The target was the guanine nucleotide exchange factor MSS4 from Vespertilionidae.

Target sequence: MEPAAPRDELVSAEGRNRKAVLCQRCGSRVLQPGTALFSRRQLFLPSMRKKPALAEGSSPEGDLLQEHWLVEDMFIFENVGFTKDVGNVKFLVCADCEIGPIGWHCLDDKNSFYVALERVSHE

Starting minibinder sequence: PPAFYEAIYDALYNSPPSVYRIKELKEIAEGLKEGGDIEEQVRELVRARFRRNGLPDIEEYFEEEVKDVKEDVEWVADYMNQ

Predicted structure:
């Protein structure tokens, strides 16, 4: 059994993204290298829409994701947009193709924007 | 709770998303900080998005979007003042 060690290829000794962060769908740049911090935090992100299926009595569709790029200033983002407020949260999406959510922001924590590693590409 | 997640799903997938680039909102917010009236700038932004995405020309949807974008611009402007 061979464990994946993507953090070593992705995270610098200072805890920053070694690579640019890109939209998985269209390749639009989300973050430049060195601009975010690796963060372990459990956050629920709804599924990126592939097919509409809302079964009666089923669990909500989404993932509990553990690894995120923490961005401390909204203006560091290249091509990111926000959803409308859902409670005290805004979700982040690709501003070019609008696929998402790729990220999460609590309105009560002004300088913390999280982008899920599983929801983006790295180059 | 199912109703909360369904609202998220609707916001992301079942209606035209109200997603604007952060830098577009920032430009308008700079005008607001200078004491300007942002009404025309917001309306032009929303109009351009409706055209770009082929969204229906329904006044109620347009006006609701303008209101929402104004709120987002104000949020960005407040963020810029900290």
């Amino acid at each position: 059994m061979e464990p994946a060690a993507p953090r070593d290829e992705l995270v610098s000794a200072e805890g920053r993204n070694r690579k640019a962060v890109l939209c998985q769908r269209c390749g639009s740049r989300v973050l430049q290298p060195g601009t975010a911090l690796f963060s372990r935090r459990q956050l629920f992100l709804p599924s990126m829409r592939k097919k509409p299926a809302l079964a009666e009595g089923s669990s909500p569709e989404g993932d509990l994701l553990q690894e995120h790029w923490l961005v401390e200033d909204m203006f560091i983002f290249e091509n990111v947009g926000f959803t409308k407020d859902v409670g005290n949260v805004k979700f982040l999406v690709c501003a070019d193709c609008e696929i998402g959510p790729i990220g999460w922001h609590c309105l009560d924590d002004k300088n913390s924007f999280y982008v899920a590693l599983e929801r983006v590409s790295h180059e | 709770p199912p109703a909360f997640y369904e609202a998220i799903y609707d916001a992301l997938y079942n209606s035209p998303p109200s997603v604007y680039r952060i830098k577009e909102l920032k430009e308008i917010a700079e005008g607001l900080k200078e004491g300007g009236d942002i009404e025309e700038q917001v309306r032009e932004l929303v109009r351009a998005r409706f055209r770009r995405n082929g969204l229906p020309d329904i006044e109620e949807y347009f006006e609701e979007e303008v209101k929402d974008v104004k709120e987002d611009v104000e949020w960005v402007a407040d963020y810029m003042n900290q």

All structures were computed models of the complex, and all binding outcomes were predicted from them rather than measured.

## Trial 1: positions 5, 21 and 22

The binder change p.Tyr5Leu/p.Arg21Tyr/p.Ile22Trp ranked worse than the starting design, which remained the running best. Trp22 reached target Phe113 but lost isoleucine's main-chain hydrogen bond to target Val80, perhaps because the bulky ring displaced the backbone. Tyr21 replaced a salt bridge to target Asp96 with a hydrogen bond, and Leu5 no longer reached target Pro60.

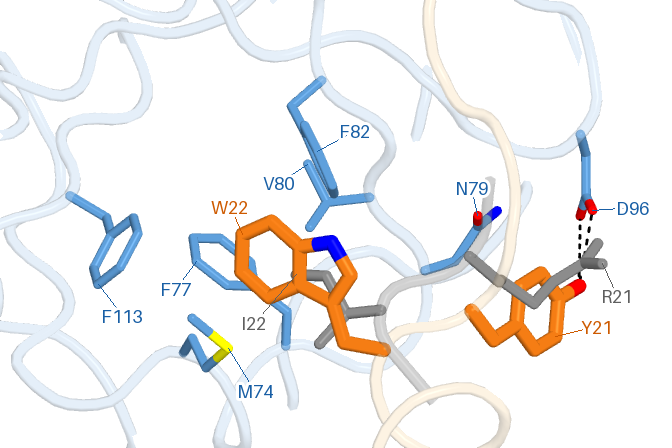
The changes p.Ile22Trp/p.Arg21Tyr, with old side chains in gray, new ones in orange and target residues, including Val80, Asp96 and Phe113, in blue. Each close-up shows one of several predicted models, with close polar atoms joined by dashes; the description keeps to bonds found in a majority of the models.

## Trial 2: positions 8 and 22

The pair p.Ile8Phe/p.Ile22Met was predicted to impair binding. Met22 lost target Phe77 and Val80, including the main-chain bond, suggesting that a flexible, unbranched chain fitted this hydrophobic patch less well. Binder Phe8 meanwhile traded target Val86 for Pro101.

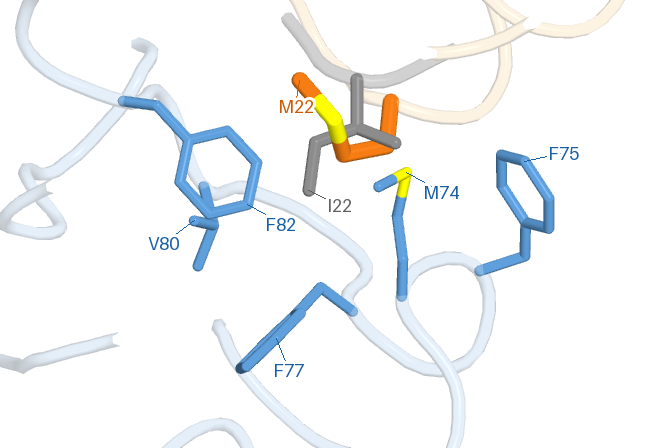
The change p.Ile22Met among target Met74, Phe75, Phe77, Val80 and Phe82.

## Trial 3: positions 8 and 20

With p.Ile8Val/p.Tyr20Phe, the design ranked about the same and was not kept. The shorter Val8 gave up packing against target Pro46, Val86 and Phe91, which therefore seemed dispensable. Either ring at binder position 20 only grazed the target.

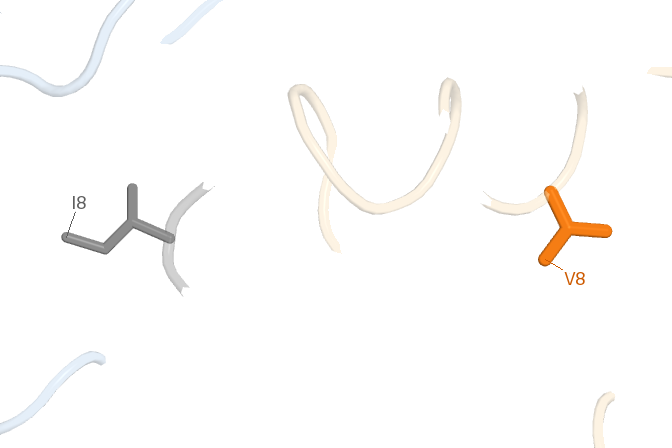
The change p.Ile8Val, with the old binder overlaid on the new pose and no target residue near enough to draw.

## Trial 4: positions 9 and 12

Predicted binding was essentially unchanged by p.Tyr9Asn/p.Leu12Gln, and the running best stood. Binder Tyr9 had been peripheral, but Leu12 had rested against target Pro46, Thr83 and Pro101, which the polar glutamine abandoned. The contacts did not explain why this was tolerated.

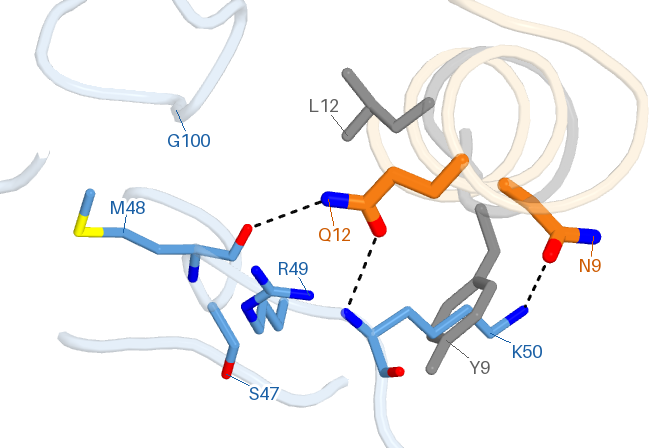
The changes p.Leu12Gln/p.Tyr9Asn near target Ser47, Arg49 and Lys50, with the old binder overlaid on the new pose.

## Trial 5: positions 72 and 76

The variant p.Asp72Trp/p.Val76Phe was a poorer predicted binder. In the binder's fourth helix, Trp72 exchanged a salt bridge with target Lys90 for packing on Phe82 and Thr83, while Phe76 spread from target Phe75 onto Met74 and Phe82. Binder Ile22 lost its main-chain bond, so the added bulk may have crowded its site.

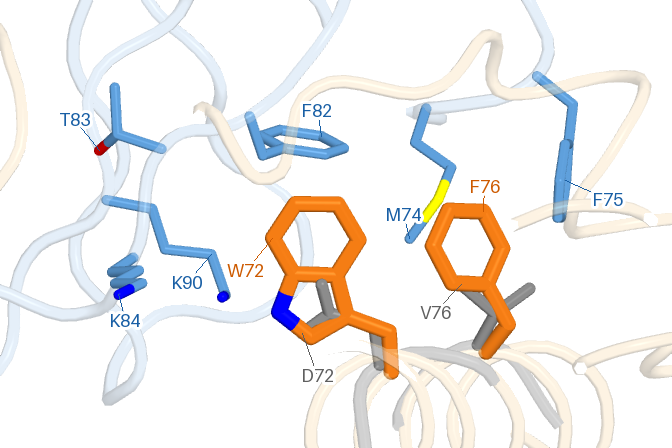
The changes p.Val76Phe/p.Asp72Trp beside target Met74, Phe75, Phe82 and Lys90.

## Trial 6: positions 13 and 26

A design carrying p.Tyr13Met/p.Lys26Glu was predicted to bind worse. Met13 still lay against target Arg49 but, lacking a hydroxyl, lost the hydrogen bonds to the backbone of target Ser47 and Arg49. Glu26 stayed on target Phe75 with its charge reversed. Either change could have been responsible.

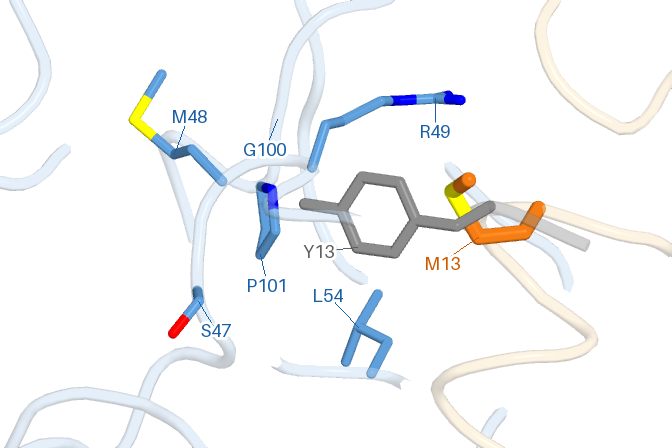
The change p.Tyr13Met near target Ser47, Met48 and Arg49.

## Trial 7: positions 4, 53 and 68

The combination p.Phe4Arg/p.Asn53Ser/p.Asp68Ile ranked level with the running best and was set aside. The binder's first helix lost contact with target Val86, while Ile68 settled against target Lys84, possibly in compensation. Binder position 53 remained at the fringe of target Glu98.

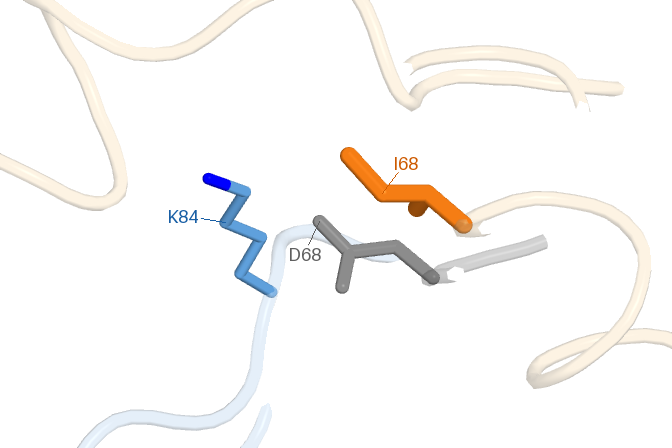
The change p.Asp68Ile beside target Lys84.

## Trial 8: positions 26 and 72

The pair p.Lys26Arg/p.Asp72Gln was predicted to improve binding and gave the new running best. Arg26 lay on target Phe75 as lysine had, and its flat guanidinium group may have suited the ring better. Gln72 relinquished the salt bridge to target Lys90. Elsewhere, binder Arg52 replaced binder Arg49 as the partner of target Glu98 and bonded to the backbone of target Ala95. Neither change was tested alone.

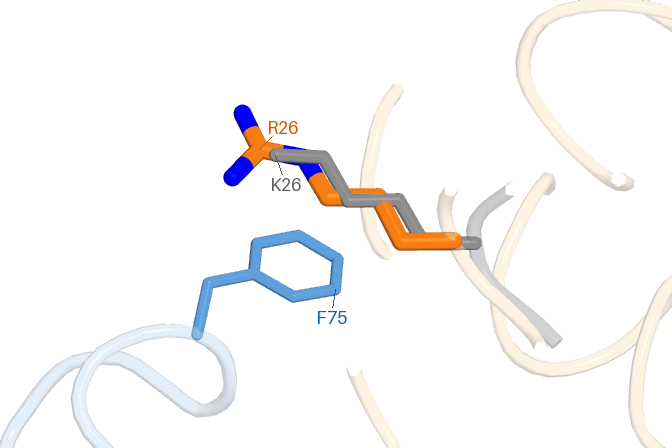
The change p.Lys26Arg beside target Phe75.

## Trial 9: positions 19 and 53

Adding p.Val19Ile/p.Asn53Phe made no appreciable difference to the ranking, and neither change was retained. Both binder positions lost hydrogen bonds to target Glu98 but packed against it, and Ile19 traded target Ala95 for Thr83. A restored salt bridge from binder Arg49 to that glutamate may have offset the losses.

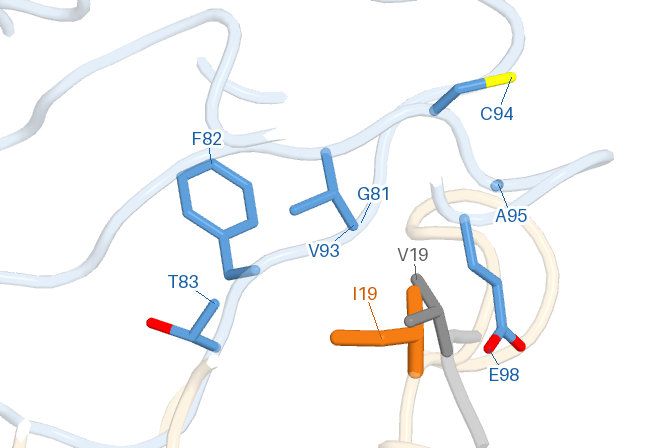
The change p.Val19Ile among target Gly81, Thr83, Val93 and Glu98.

## Trial 10: positions 22 and 23

Together, p.Ile22Ala/p.Lys23Gln were predicted to destabilize the complex. In the binder's second helix, the small Ala22 kept target Met74 and Phe75 but lost Phe77, Val80 and Phe82, probably leaving the patch underfilled. Neutral Gln23 also forfeited a salt bridge to target Glu78.

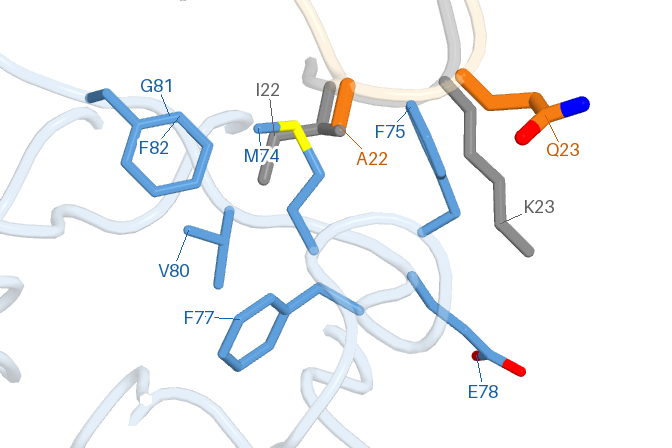
The changes p.Ile22Ala/p.Lys23Gln with target Phe75, Phe77, Glu78 and Phe82.

## Trial 11: positions 17, 19 and 22

The variant p.Pro17Glu/p.Val19Ile/p.Ile22Ala ranked far worse. Ala22 again shed much of its packing, although its main-chain bond survived. Ile19 lost its backbone bond to target Glu98, and binder Arg52 let go of target Ala95 and Glu98. Glu17 found no stable partner, and its charge may have been unfavorable near that same glutamate.

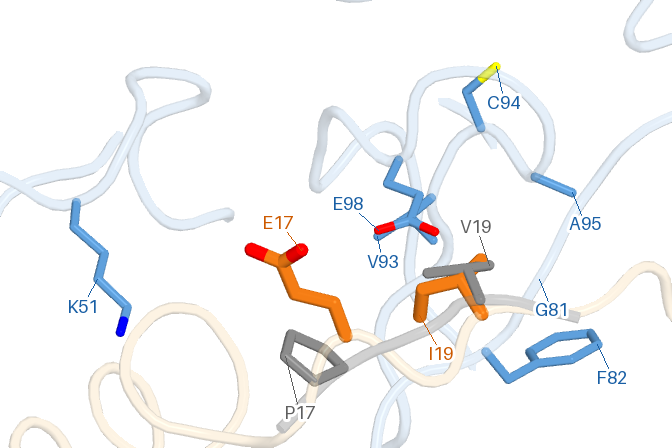
The changes p.Val19Ile/p.Pro17Glu near target Val93, Ala95 and Glu98.

## Trial 12: positions 22 and 81

A poorer predicted binder resulted from p.Ile22Ala/p.Asn81Ala. Binder position 81 made no lasting target contact in either form, so this trial came close to isolating Ala22. Its loss of target Phe77, Val80 and Phe82 was the likeliest cause.

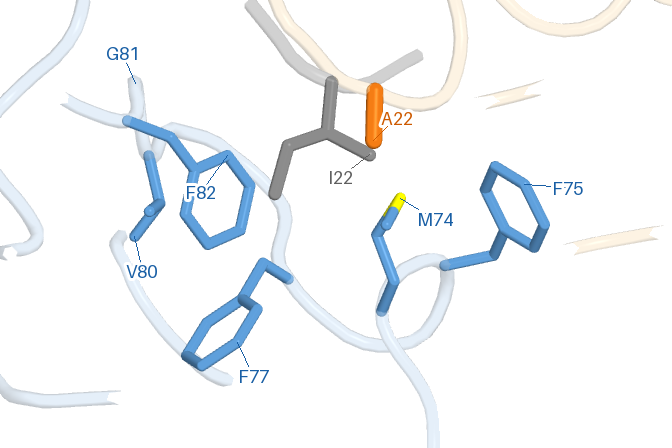
The change p.Ile22Ala among target Met74, Phe75, Phe77, Val80 and Phe82.

## Trial 13: positions 13, 22 and 80

With p.Tyr13Arg/p.Ile22Tyr/p.Met80Glu, the design was predicted to bind far worse. The binder shifted on the target, Tyr22 packed only against target Met74 and Phe75, and Arg13 lost the bond to the backbone of target Ser47. Binder Glu80 placed a carboxylate against target Phe75, probably a poor substitute for nonpolar methionine.

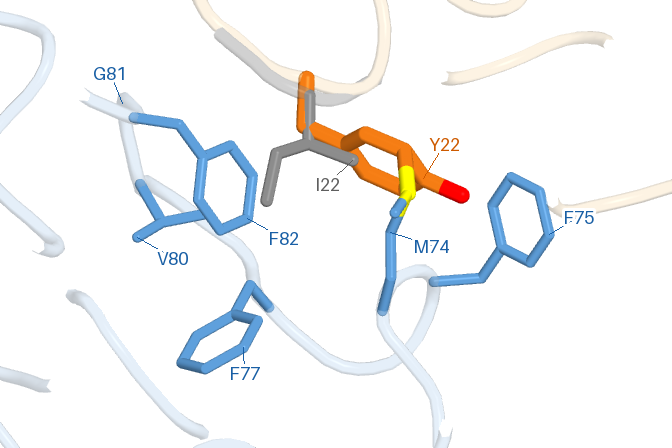
The change p.Ile22Tyr with target Met74, Phe75, Val80 and Phe82.

## Trial 14: positions 22, 23 and 52

The combination p.Ile22Leu/p.Lys23Trp/p.Arg52Leu was predicted to impair binding. Leu22 preserved most of isoleucine's contacts but missed target Phe77. Trp23 swapped the salt bridge with target Glu78 for a bond to its backbone, and Leu52 withdrew from target Ala95, Asp96 and Glu98. Removing positive charge from these acidic surroundings plausibly contributed.

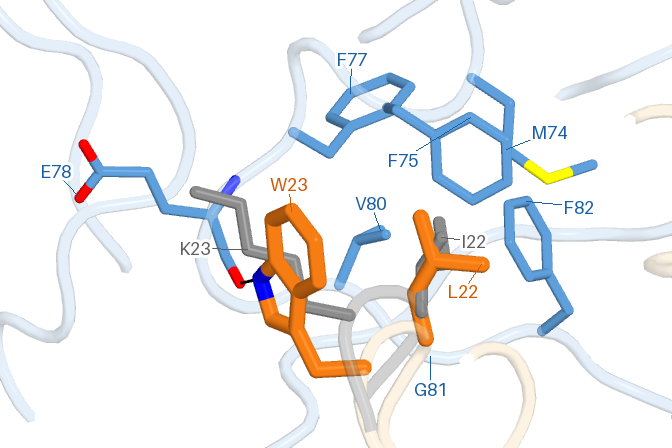
The changes p.Ile22Leu/p.Lys23Trp near target Phe75, Phe77, Glu78 and Val80.

## Trial 15: positions 19 and 22

The pair p.Val19Ile/p.Ile22Ala ranked worse than the running best. Ala22 retained only target Met74 and Phe75, Ile19 lost target Gly81 and Ala95, and binder Arg52 lost its polar bonds. Trial 11 had differed only by also carrying p.Pro17Glu, which suggested that the glutamate accounted for its steeper decline.

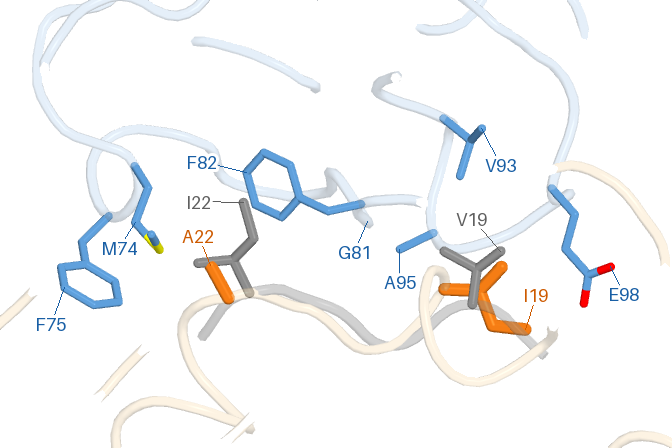
The changes p.Ile22Ala/p.Val19Ile with target Met74, Phe75, Val93 and Glu98.

## Trial 16: positions 12, 21 and 26

Introducing p.Leu12Ile/p.Arg21Lys/p.Arg26Thr was predicted to destabilize the complex. Ile12 lost target Thr83, and Lys21 kept the salt bridge to target Asp96 but lost Asn79. Thr26 still touched target Phe75, though it probably offered the ring less surface. Binder Arg52 and Asn53 also released target Glu98, so no single cause could be assigned.

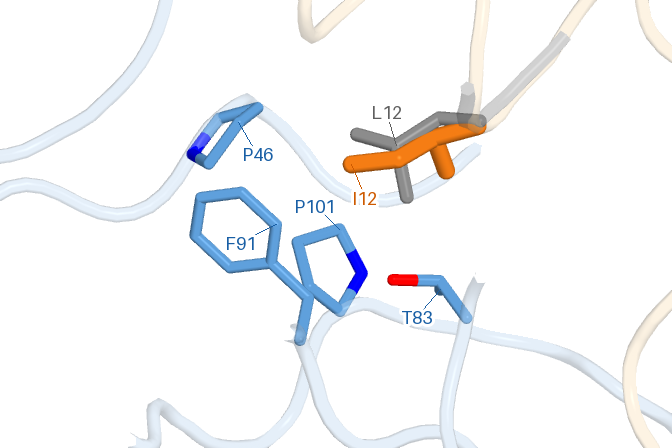
The change p.Leu12Ile among target Pro46, Thr83, Phe91 and Pro101.

## Trial 17: positions 4, 15 and 21

The variant p.Phe4Tyr/p.Ser15Pro/p.Arg21Ser was a better predicted binder and became the running best. Tyr4 packed against target Val86, which phenylalanine had by then only brushed. Pro15 made no sustained contact but may have stiffened the binder's loop. Ser21 gave up the bonds to target Asn79 and Asp96, and binder Lys23 lost its salt bridge, so contacts alone did not explain the gain.

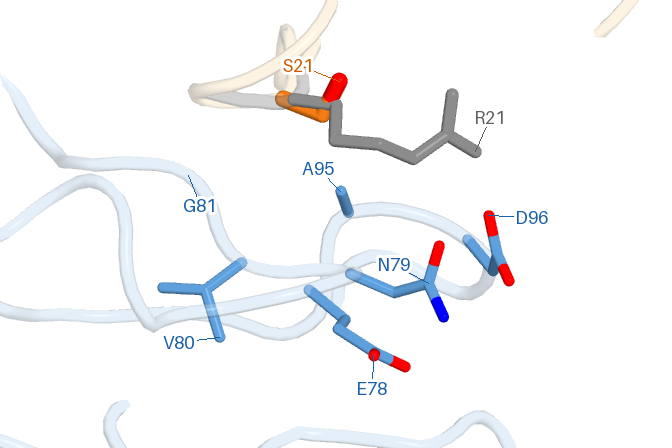
The change p.Arg21Ser near target Asn79, Ala95 and Asp96.

## Trial 18: positions 19 and 20

The design with p.Val19Ile/p.Tyr20Phe was predicted to bind worse and was discarded. Ile19 lost target Ala95, Phe20 stayed marginal, and binder Arg52 and Asn53 lost their bonds around target Glu98. Each change had appeared earlier in a neutral trial, so any cost of altering this loop probably depended on context.

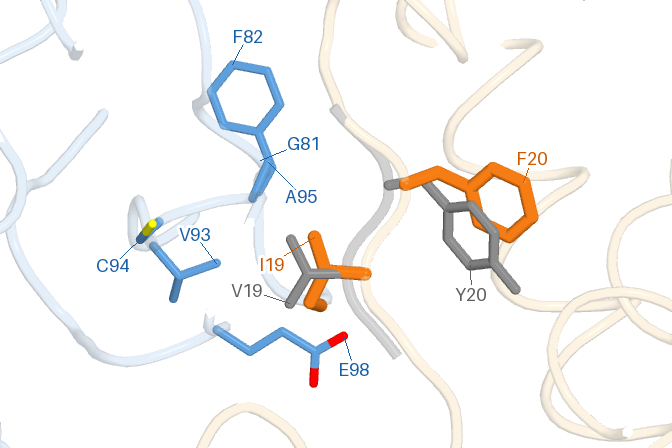
The changes p.Val19Ile/p.Tyr20Phe with target Gly81, Val93, Ala95 and Glu98.

## The resulting design

The overall best came from trial 17. It carried p.Phe4Tyr/p.Ser15Pro/p.Arg21Ser/p.Lys26Arg/p.Asp72Gln, ranked far better than the starting design, and had a confidently modeled interface.

Final sequence: PPAYYEAIYDALYNPPPSVYSIKELREIAEGLKEGGDIEEQVRELVRARFRRNGLPDIEEYFEEEVKDVKEQVEWVADYMNQ

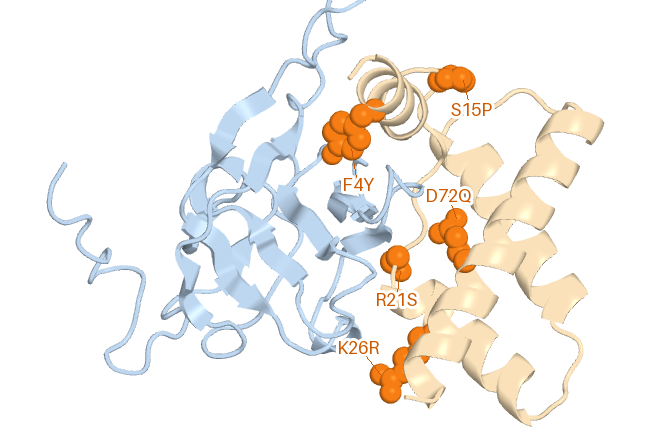
The whole final complex, with the target in pale blue, the binder in pale orange and side chains differing from the start as orange spheres.

The predictions favored a binder built around the hydrophobic patch formed by target Met74, Phe75, Phe77, Val80 and Phe82. Only isoleucine at binder position 22 both covered this patch and kept the main-chain bond to Val80. Every design with alanine, leucine, methionine, tyrosine or tryptophan there ranked worse, although each carried other changes. Aromatic Trp75 and Tyr79 of the binder, which were never varied, flanked the patch together with nonpolar Val76 and Met80 and the long side chain of Arg26.

Around target Ala95 and Glu98, the favored binder arrangement was a compact Val19, a positively charged Arg52 and a hydrogen-bonding Asn53. The first helix added packing through Tyr4, Ile8 and Leu12, positions that tolerated substitution, whereas both designs lacking the hydrogen-bond donor Tyr13 ranked worse. Salt bridges from binder positions 21 and 72 appeared expendable. With the caveat that changes came in groups, the predictions argued against replacing binder Ile22, pairing large aromatics at positions 72 and 76, or placing glutamate at positions 17, 26 or 80.